The target was a bacterial fasciclin domain-containing protein.

Target sequence: MALLRKELWMRRALQLTITFVLLCTTTQLLADQSTIVGDVAKKNVVQVAVGSKDHSTLVTAVKAASLVDSLSNPGPFTVFAPTNAAFDKLPKGTVENLLKPENLAALQDILEYHVFVGVLRPNMLVDGADLGEANGDHVKVSVKNGKVFINDAAVLASVPAANGIVHVIDTVLLPPKKTS

Starting binder: DDYEERKRMVKWFKIFLENAGEQDRENYEFNEETMLRTIEELKEKGDKELYEEAKRLYKELLELRRR

Predicted structure:
């Protein structure tokens, strides 16, 4: 919206001058804050995961699934990022088996179940929400005693990124069984 | 290889549009540049069916944003 400075040039009154100055000052401050905030989130969602010691298994899986370029696009994307400890809860050998070349489609399906195409900030993760993931399957959000769960996975932290947001989770999300 | 990436981007854009029907207006800010680049690359590769689908989805995004 254009500033009203031109309209105020023609008339001076103490009340109008004070109001206009306060309005212009507020507008300039908000614009400056937007610019500063944009500079803070310089890493995309993949780079955020690569920089985390707790996500080395996820990064290996994303690379093996050929999803680095897809998740490096401007998006925006929301990534539910299981920790290494979350992967350790899977039956022994599960990750190694998924990394086999013949299981690429299954690996991609599982990883895309962790991707929401859009931005879900923490305040949008409301109890009862039904989220359609990039693989086409759905997850359910629940809030219990102030803790947010995606299906059975607890959200541990949220990290803004240049092309979206990462929600760190304590459990790997597994798509429901497919009939076809 | 680049074809598989473009197919994935069309699939993800379709999912975005399905999600956008249930989101606040600020969540409609899918970056159009990614989709427009994908459309142009599909045109150059000659996959007419996927190219037409991508264009249809882009038009649907524009309609959703205007409402």
């Amino acid at each position: 919206m254009a500033l009203l400075r031109k309209e105020l040039w023609m008339r001076r009154a103490l009340q109008l001058t004070i109001t206009f100055v306060l309005l212009c000052t507020t507008t300039q401050l908000l614009a400056d804050q937007s610019t500063i905030v944009g500079d803070v989130a310089k890493k995309n969602v993949v780079q955020v995961a690569v920089g985390s010691k707790d996500h080395s298994t996820l990064v290996t899986a994303v690379k093996a699934a050929s999803l680095v370029d897809s998740l490096s696009n401007p998006g925006p994307f929301t990534v539910f990022a299981p920790t290494n400890a979350a992967f350790d809860k899977l039956p022994k050998g599960t990750v190694e088996n998924l990394l086999k070349p013949e299981n690429l489609a299954a690996l991609q399906d599982i990883l895309e179940y962790h991707v929401f195409v859009g931005v879900l900030r923490p305040n949008m993760l409301v109890d009862g929400a039904d989220l359609g993931e990039a693989n086409g399957d759905h997850v359910k959000v629940s809030v219990k005693n102030g803790k947010v769960f995606i299906n059975d996975a607890a959200v541990l932290a949220s990290v803004p990124a240049a092309n979206g947001i990462v929600h760190v989770i304590d459990t790997v999300l597994l798509p429901p069984k497919k009939t076809s | 290889d680049d074809y598989e990436e473009r197919k994935r981007m069309v699939k993800w854009f379709k999912i975005f549009l399905e999600n956008a029907g249930e989101q606040d207006r600020e969540n409609y800010e899918f970056n159009e540049e990614t989709m427009l680049r994908t459309i142009e690359e599909l045109k150059e590769k000659g996959d007419k069916e996927l190219y037409e689908e991508a264009k249809r989805l882009y038009k649907e995004l524009l309609e959703l944003r205007r409402r």

All structures and binding effects described here come from computation rather than measurement.

When Gln23 to His was introduced into the starting binder, the prediction was looser binding. The glutamine, in the loop after helix 1, had rested against target Phe116, whereas the histidine met target Ala129 in a shifted pose. Binder Trp12 also lost target Val117, so the cost may have spread beyond the loop.

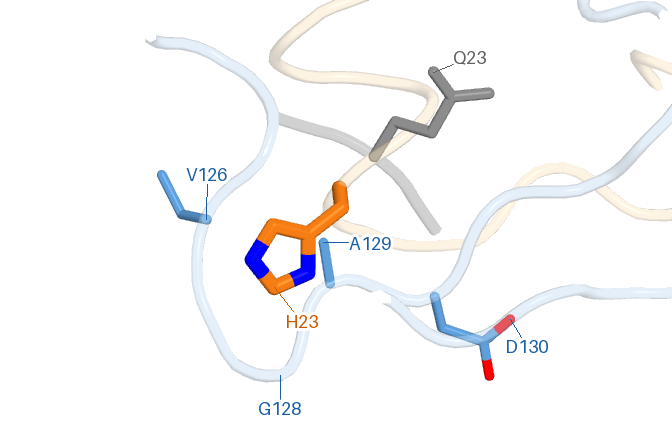
Gln23 to His near target Ala129 and Asp130, with the old binder overlaid on the new pose, the old side chain gray, the new one orange and target residues blue. Each close-up shows one of several predicted models, with close polar atoms joined by dashes; only those that persist from model to model count as bonds in the text.

Trp12 to Lys was expected to weaken binding greatly. From helix 1, the tryptophan had nestled among target Leu67, Leu71, Phe77, Val117 and Ala134 and hydrogen-bonded to target Glu112. The lysine design could not be placed reliably, presumably because a flexible, charged side chain substitutes poorly for a broad ring in a largely hydrophobic pocket.

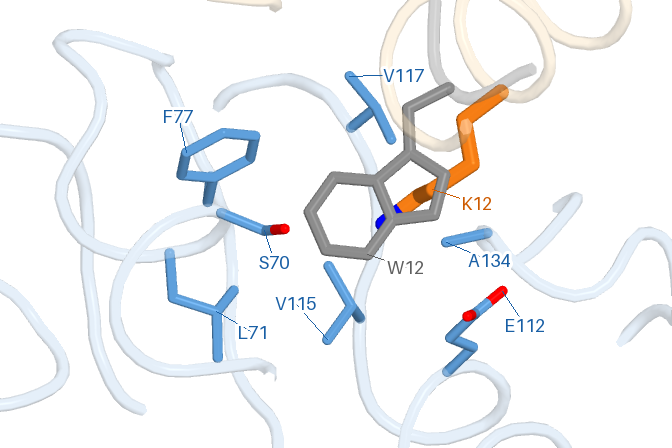
Trp12 to Lys, overlaid on the parent's pose, with target Leu71, Phe77, Glu112 and Val117.

The modelled effect of Trp12 to Ile with Glu26 to Asp was a large drop in target engagement. No dependable pose emerged. Isoleucine lacks the indole's breadth and hydrogen-bond donor, while aspartate might fall short of target Arg121, which Glu26 had salt-bridged from helix 2. The pairing left their contributions unresolved.

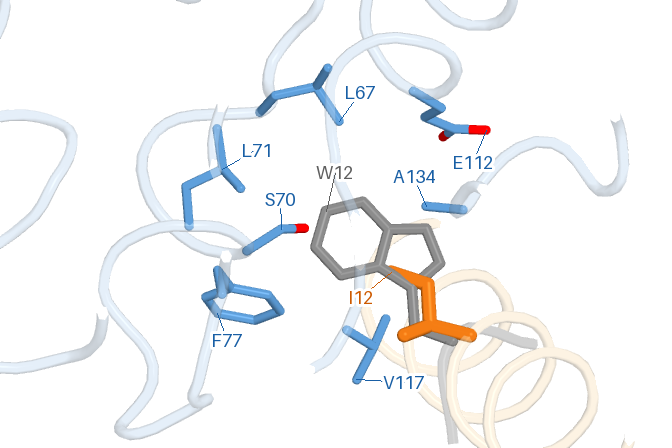
Trp12 to Ile among target Leu67, Leu71, Phe77 and Glu112.

The Arg8 to Ser design was predicted to bind far worse. The arginine, a helical turn from binder Trp12, had lain against target Leu67, hydrogen-bonded to target Ser70 and formed a salt bridge with target Glu112. Serine offers neither that reach nor that charge, which may explain why the binder's placement became uncertain.

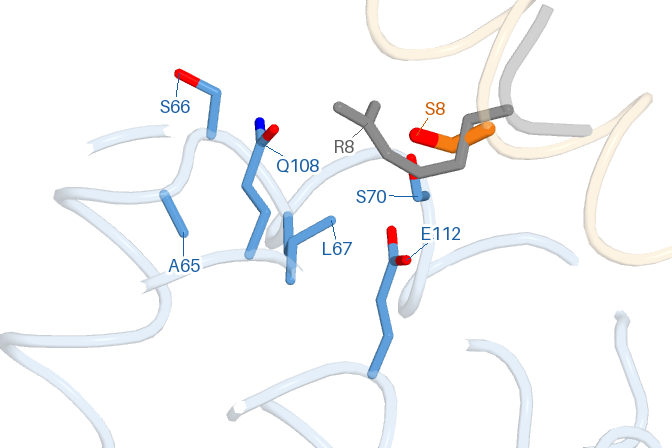
Arg8 to Ser with target Leu67, Ser70 and Glu112.

For Glu26 to Leu, the takeaway was that computed binding held steady. The salt bridge to target Arg121 and the contact with target Met124 disappeared, and leucine found no lasting partner. Those interactions therefore seemed dispensable, pointing to Trp12 as the likelier cause of the earlier paired loss. The starting binder remained the parent.

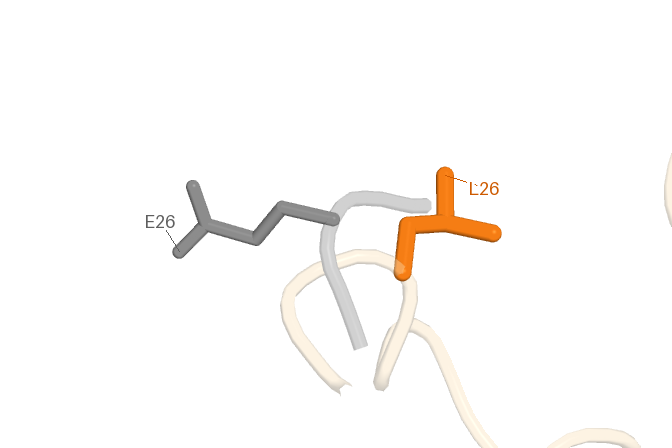
Glu26 to Leu, with the old binder overlaid on the new pose.

Introducing Lys55 to Met gave tighter predicted binding, and this design became the parent. Neither side chain, on helix 3, made sustained contact with the target, so direct contacts did not explain the gain. Elsewhere, binder Ile15, Asn19 and Gln23 picked up target Gly136, Gly132 and Asp130, respectively, while other contacts lapsed. The effect may have passed through the binder's own fold.

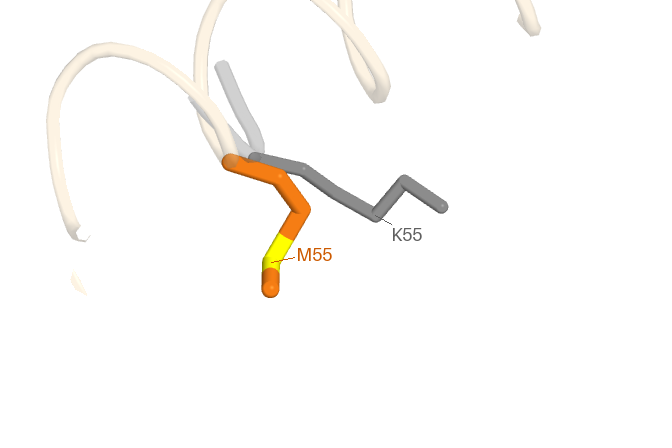
Lys55 to Met, with no target residue near enough to draw.

Tyr28 to Met together with Glu29 to Asp was expected to weaken binding sharply. In the new parent, these helix 2 residues both reached the target: Tyr28 touched target Phe116, and Glu29 made a backbone hydrogen bond with target Val119 and a salt bridge with target Arg121. Neither replacement kept a stable contact, and the pose moved. Either could have been responsible.

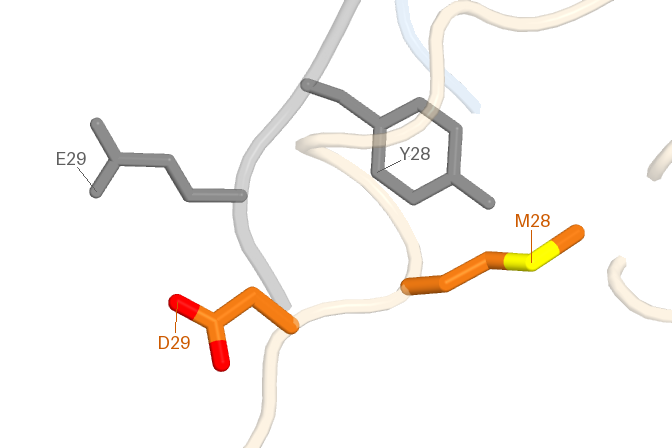
Tyr28 to Met and Glu29 to Asp, with the old binder overlaid on the new pose.

The effect of Glu5 to Asp with Ile15 to Thr, both on helix 1, was reduced engagement in the model. Aspartate hydrogen-bonded to target Ser70 instead of Asn73, and threonine kept target Ala134 but lost Gly136. Shorter reach at position 5 or a more polar surface at position 15 could have mattered. Neither replacement was kept.

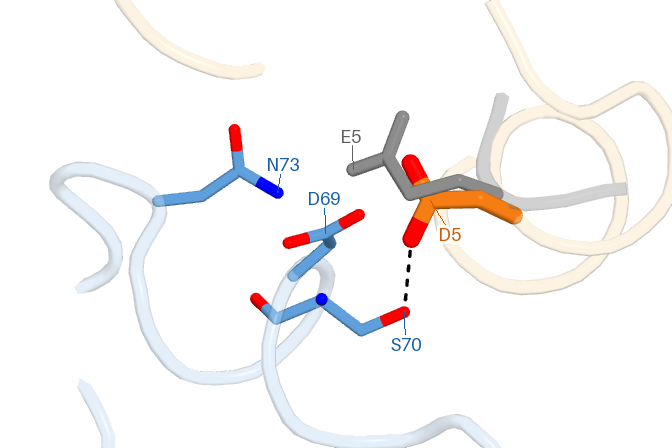
Glu5 to Asp with target Asp69, Ser70 and Asn73.

The Asn31 to Met design bound far better in the prediction and became the parent. On helix 2, the asparagine had only grazed target Gly75 and Pro76, whereas methionine settled against that proline, whose nonpolar ring probably suited it better than an amide. The pose also shifted, bringing binder Trp12 against target Leu67 and binder Ile15 against target Val117, so the benefit may have been partly indirect.

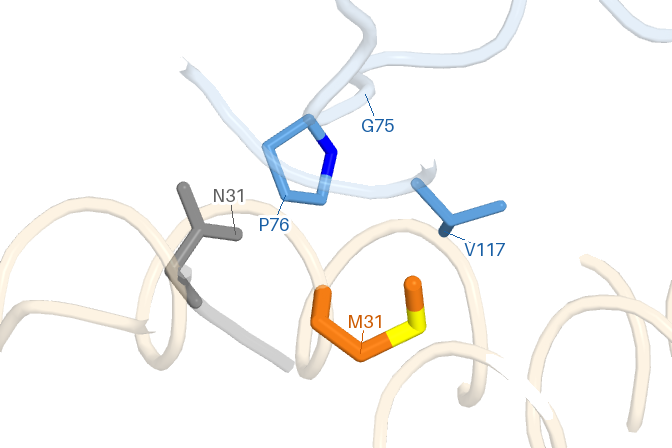
Asn31 to Met with target Gly75, Pro76 and Val117.

After Glu22 to Lys and Phe30 to Met, computed binding was stronger, and both were carried forward. At the end of helix 1, lysine kept the glutamate's contact with target Phe116 and added target Leu131 and a hydrogen bond to the backbone of target Asp130. On helix 2, phenylalanine had touched only target Pro76, while methionine also reached target Gly75, Val119 and Asn163, perhaps because a flexible chain followed these loops more closely. Neither replacement could be credited alone.

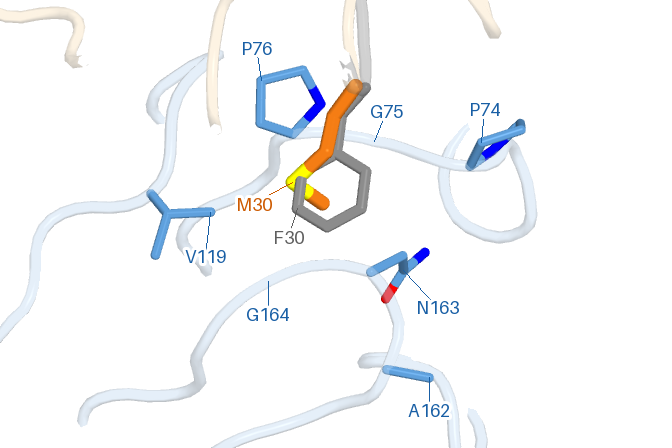
Phe30 to Met with target Gly75, Pro76, Val119 and Asn163.

The upshot of Glu5 to Thr was essentially unchanged predicted binding, and the parent stood. Glutamate had merely brushed target Asp69, Ser70 and Asn73, and threonine lay just as lightly against target Ser66, Asp69 and Ser70. In this pose, the position appeared peripheral.

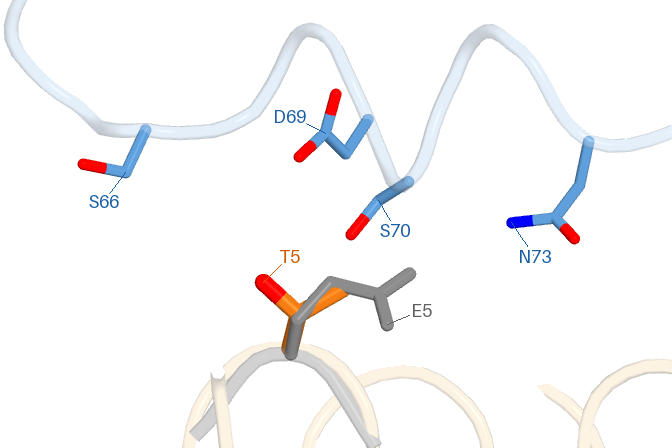
Glu5 to Thr with target Ser66, Asp69, Ser70 and Asn73.

Modelled binding after Gln23 to Leu was about the same as the parent's. Leucine gave up a hydrogen bond to the backbone of target Val117 but stayed against target Phe116. Histidine had lost that ring in an earlier parent, which suggested that the packing mattered more than the hydrogen bond.

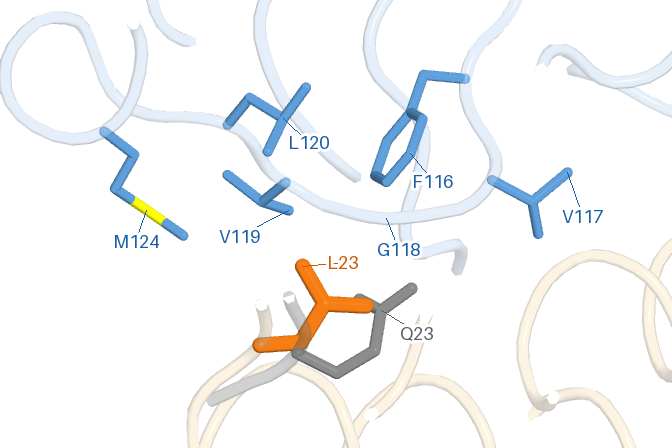
Gln23 to Leu with target Phe116 and Val117.

When Lys22 to Leu and Glu40 to Lys were introduced, the prediction was steady binding, and neither was adopted. Leucine retained target Phe116 but lost Leu131 and Asp130, while binder position 40, on helix 2, had no persistent target contact either way. The lysine's extra contacts thus seemed unnecessary, hinting that Met30 had supplied much of the earlier gain.

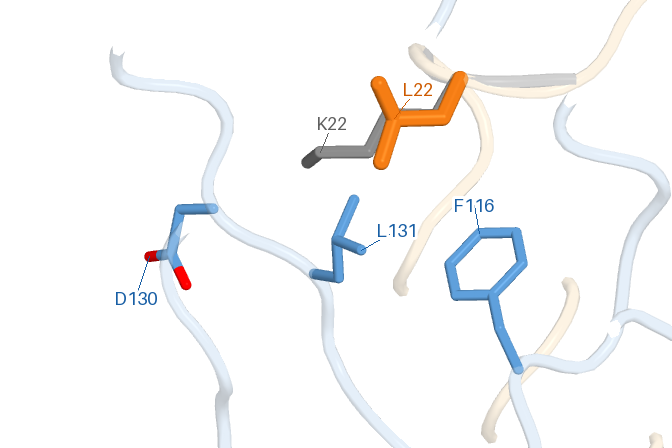
Lys22 to Leu with target Phe116, Asp130 and Leu131.

Gln23 to Leu combined with Glu41 to Ser was expected to leave binding as it was. Leucine again held target Phe116 without the backbone hydrogen bond, and neither residue at binder position 41, on helix 2, engaged the target consistently. The parent was retained.

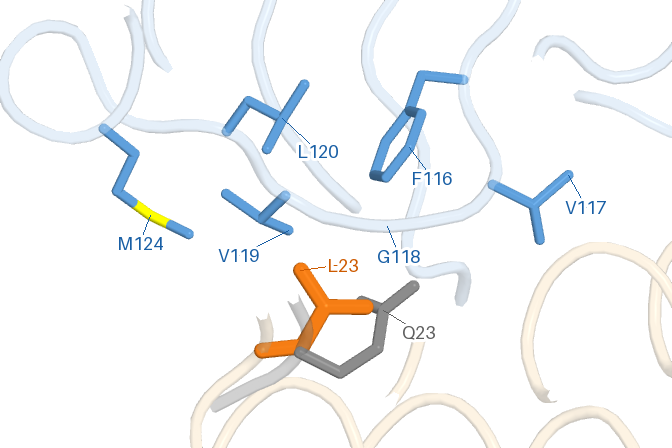
Gln23 to Leu beside target Phe116, Val117, Gly118 and Val119.

The computed effect of Asn27 to Leu was weaker engagement than the parent's. From helix 2, asparagine had fitted against target Pro76, Gly118 and Val119 and hydrogen-bonded to that valine's backbone. Leucine kept the proline and valine contacts but lost the glycine and the hydrogen bond, and binder Lys22 and Gln23 lost contacts too. A compact amide probably satisfied this backbone in a way leucine could not.

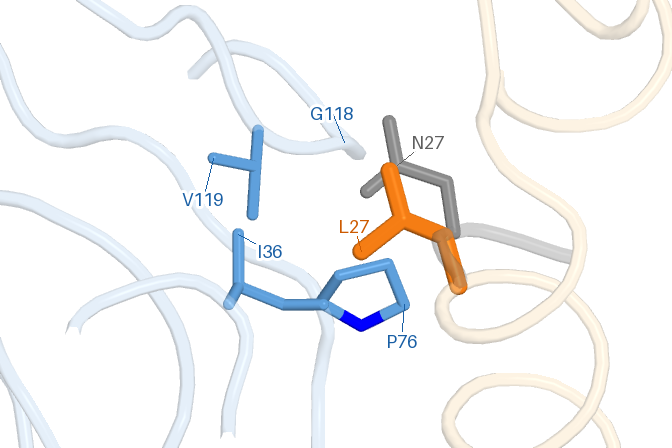
Asn27 to Leu with target Pro76, Gly118 and Val119.

The Leu36 to Ile design was predicted to bind about as well as the parent and was not carried forward. Neither side chain at this helix 2 position held any regular contact with the target, consistent with a conservative replacement outside the interface.

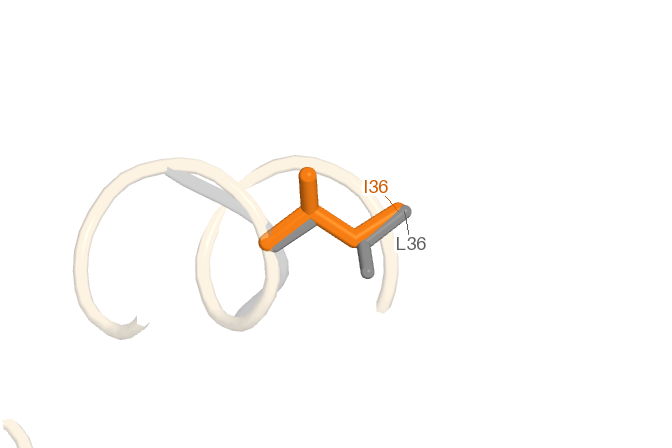
Leu36 to Ile, with no target residue near enough to draw.

The best design overall carried Glu22 to Lys, Phe30 to Met, Asn31 to Met and Lys55 to Met. It was predicted to bind far better than the starting binder, with a confidently modelled interface.

Final binder: DDYEERKRMVKWFKIFLENAGKQDRENYEMMEETMLRTIEELKEKGDKELYEEAMRLYKELLELRRR

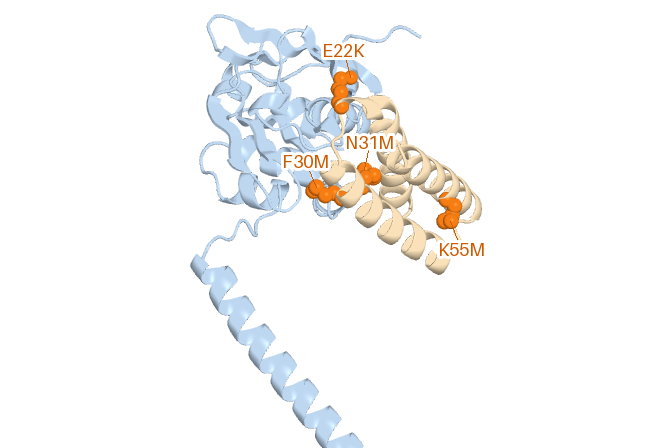
The final complex, with the target pale blue, the binder pale orange and the side chains that differ from the start as orange spheres.

Taken together, the predictions favored a binder anchored by Trp12, a large aromatic in the hydrophobic pocket beside target Glu112, and by Arg8, a long, basic side chain reaching target Leu67 and Ser70. On helix 2, they favored flexible, nonpolar side chains against target Pro76, as with Met31 and probably Met30, and a small amide at position 27 to bond with the backbone of target Val119. Binder positions 22 and 23 accepted polar or aliphatic chains that stayed against target Phe116, and Met55 helped for reasons that remained unclear. The replacements to avoid were those that removed the ring at position 12, shortened Arg8, or put histidine at 23 or leucine at 27, along with the paired replacements tried at 28 and 29 and at 5 and 15.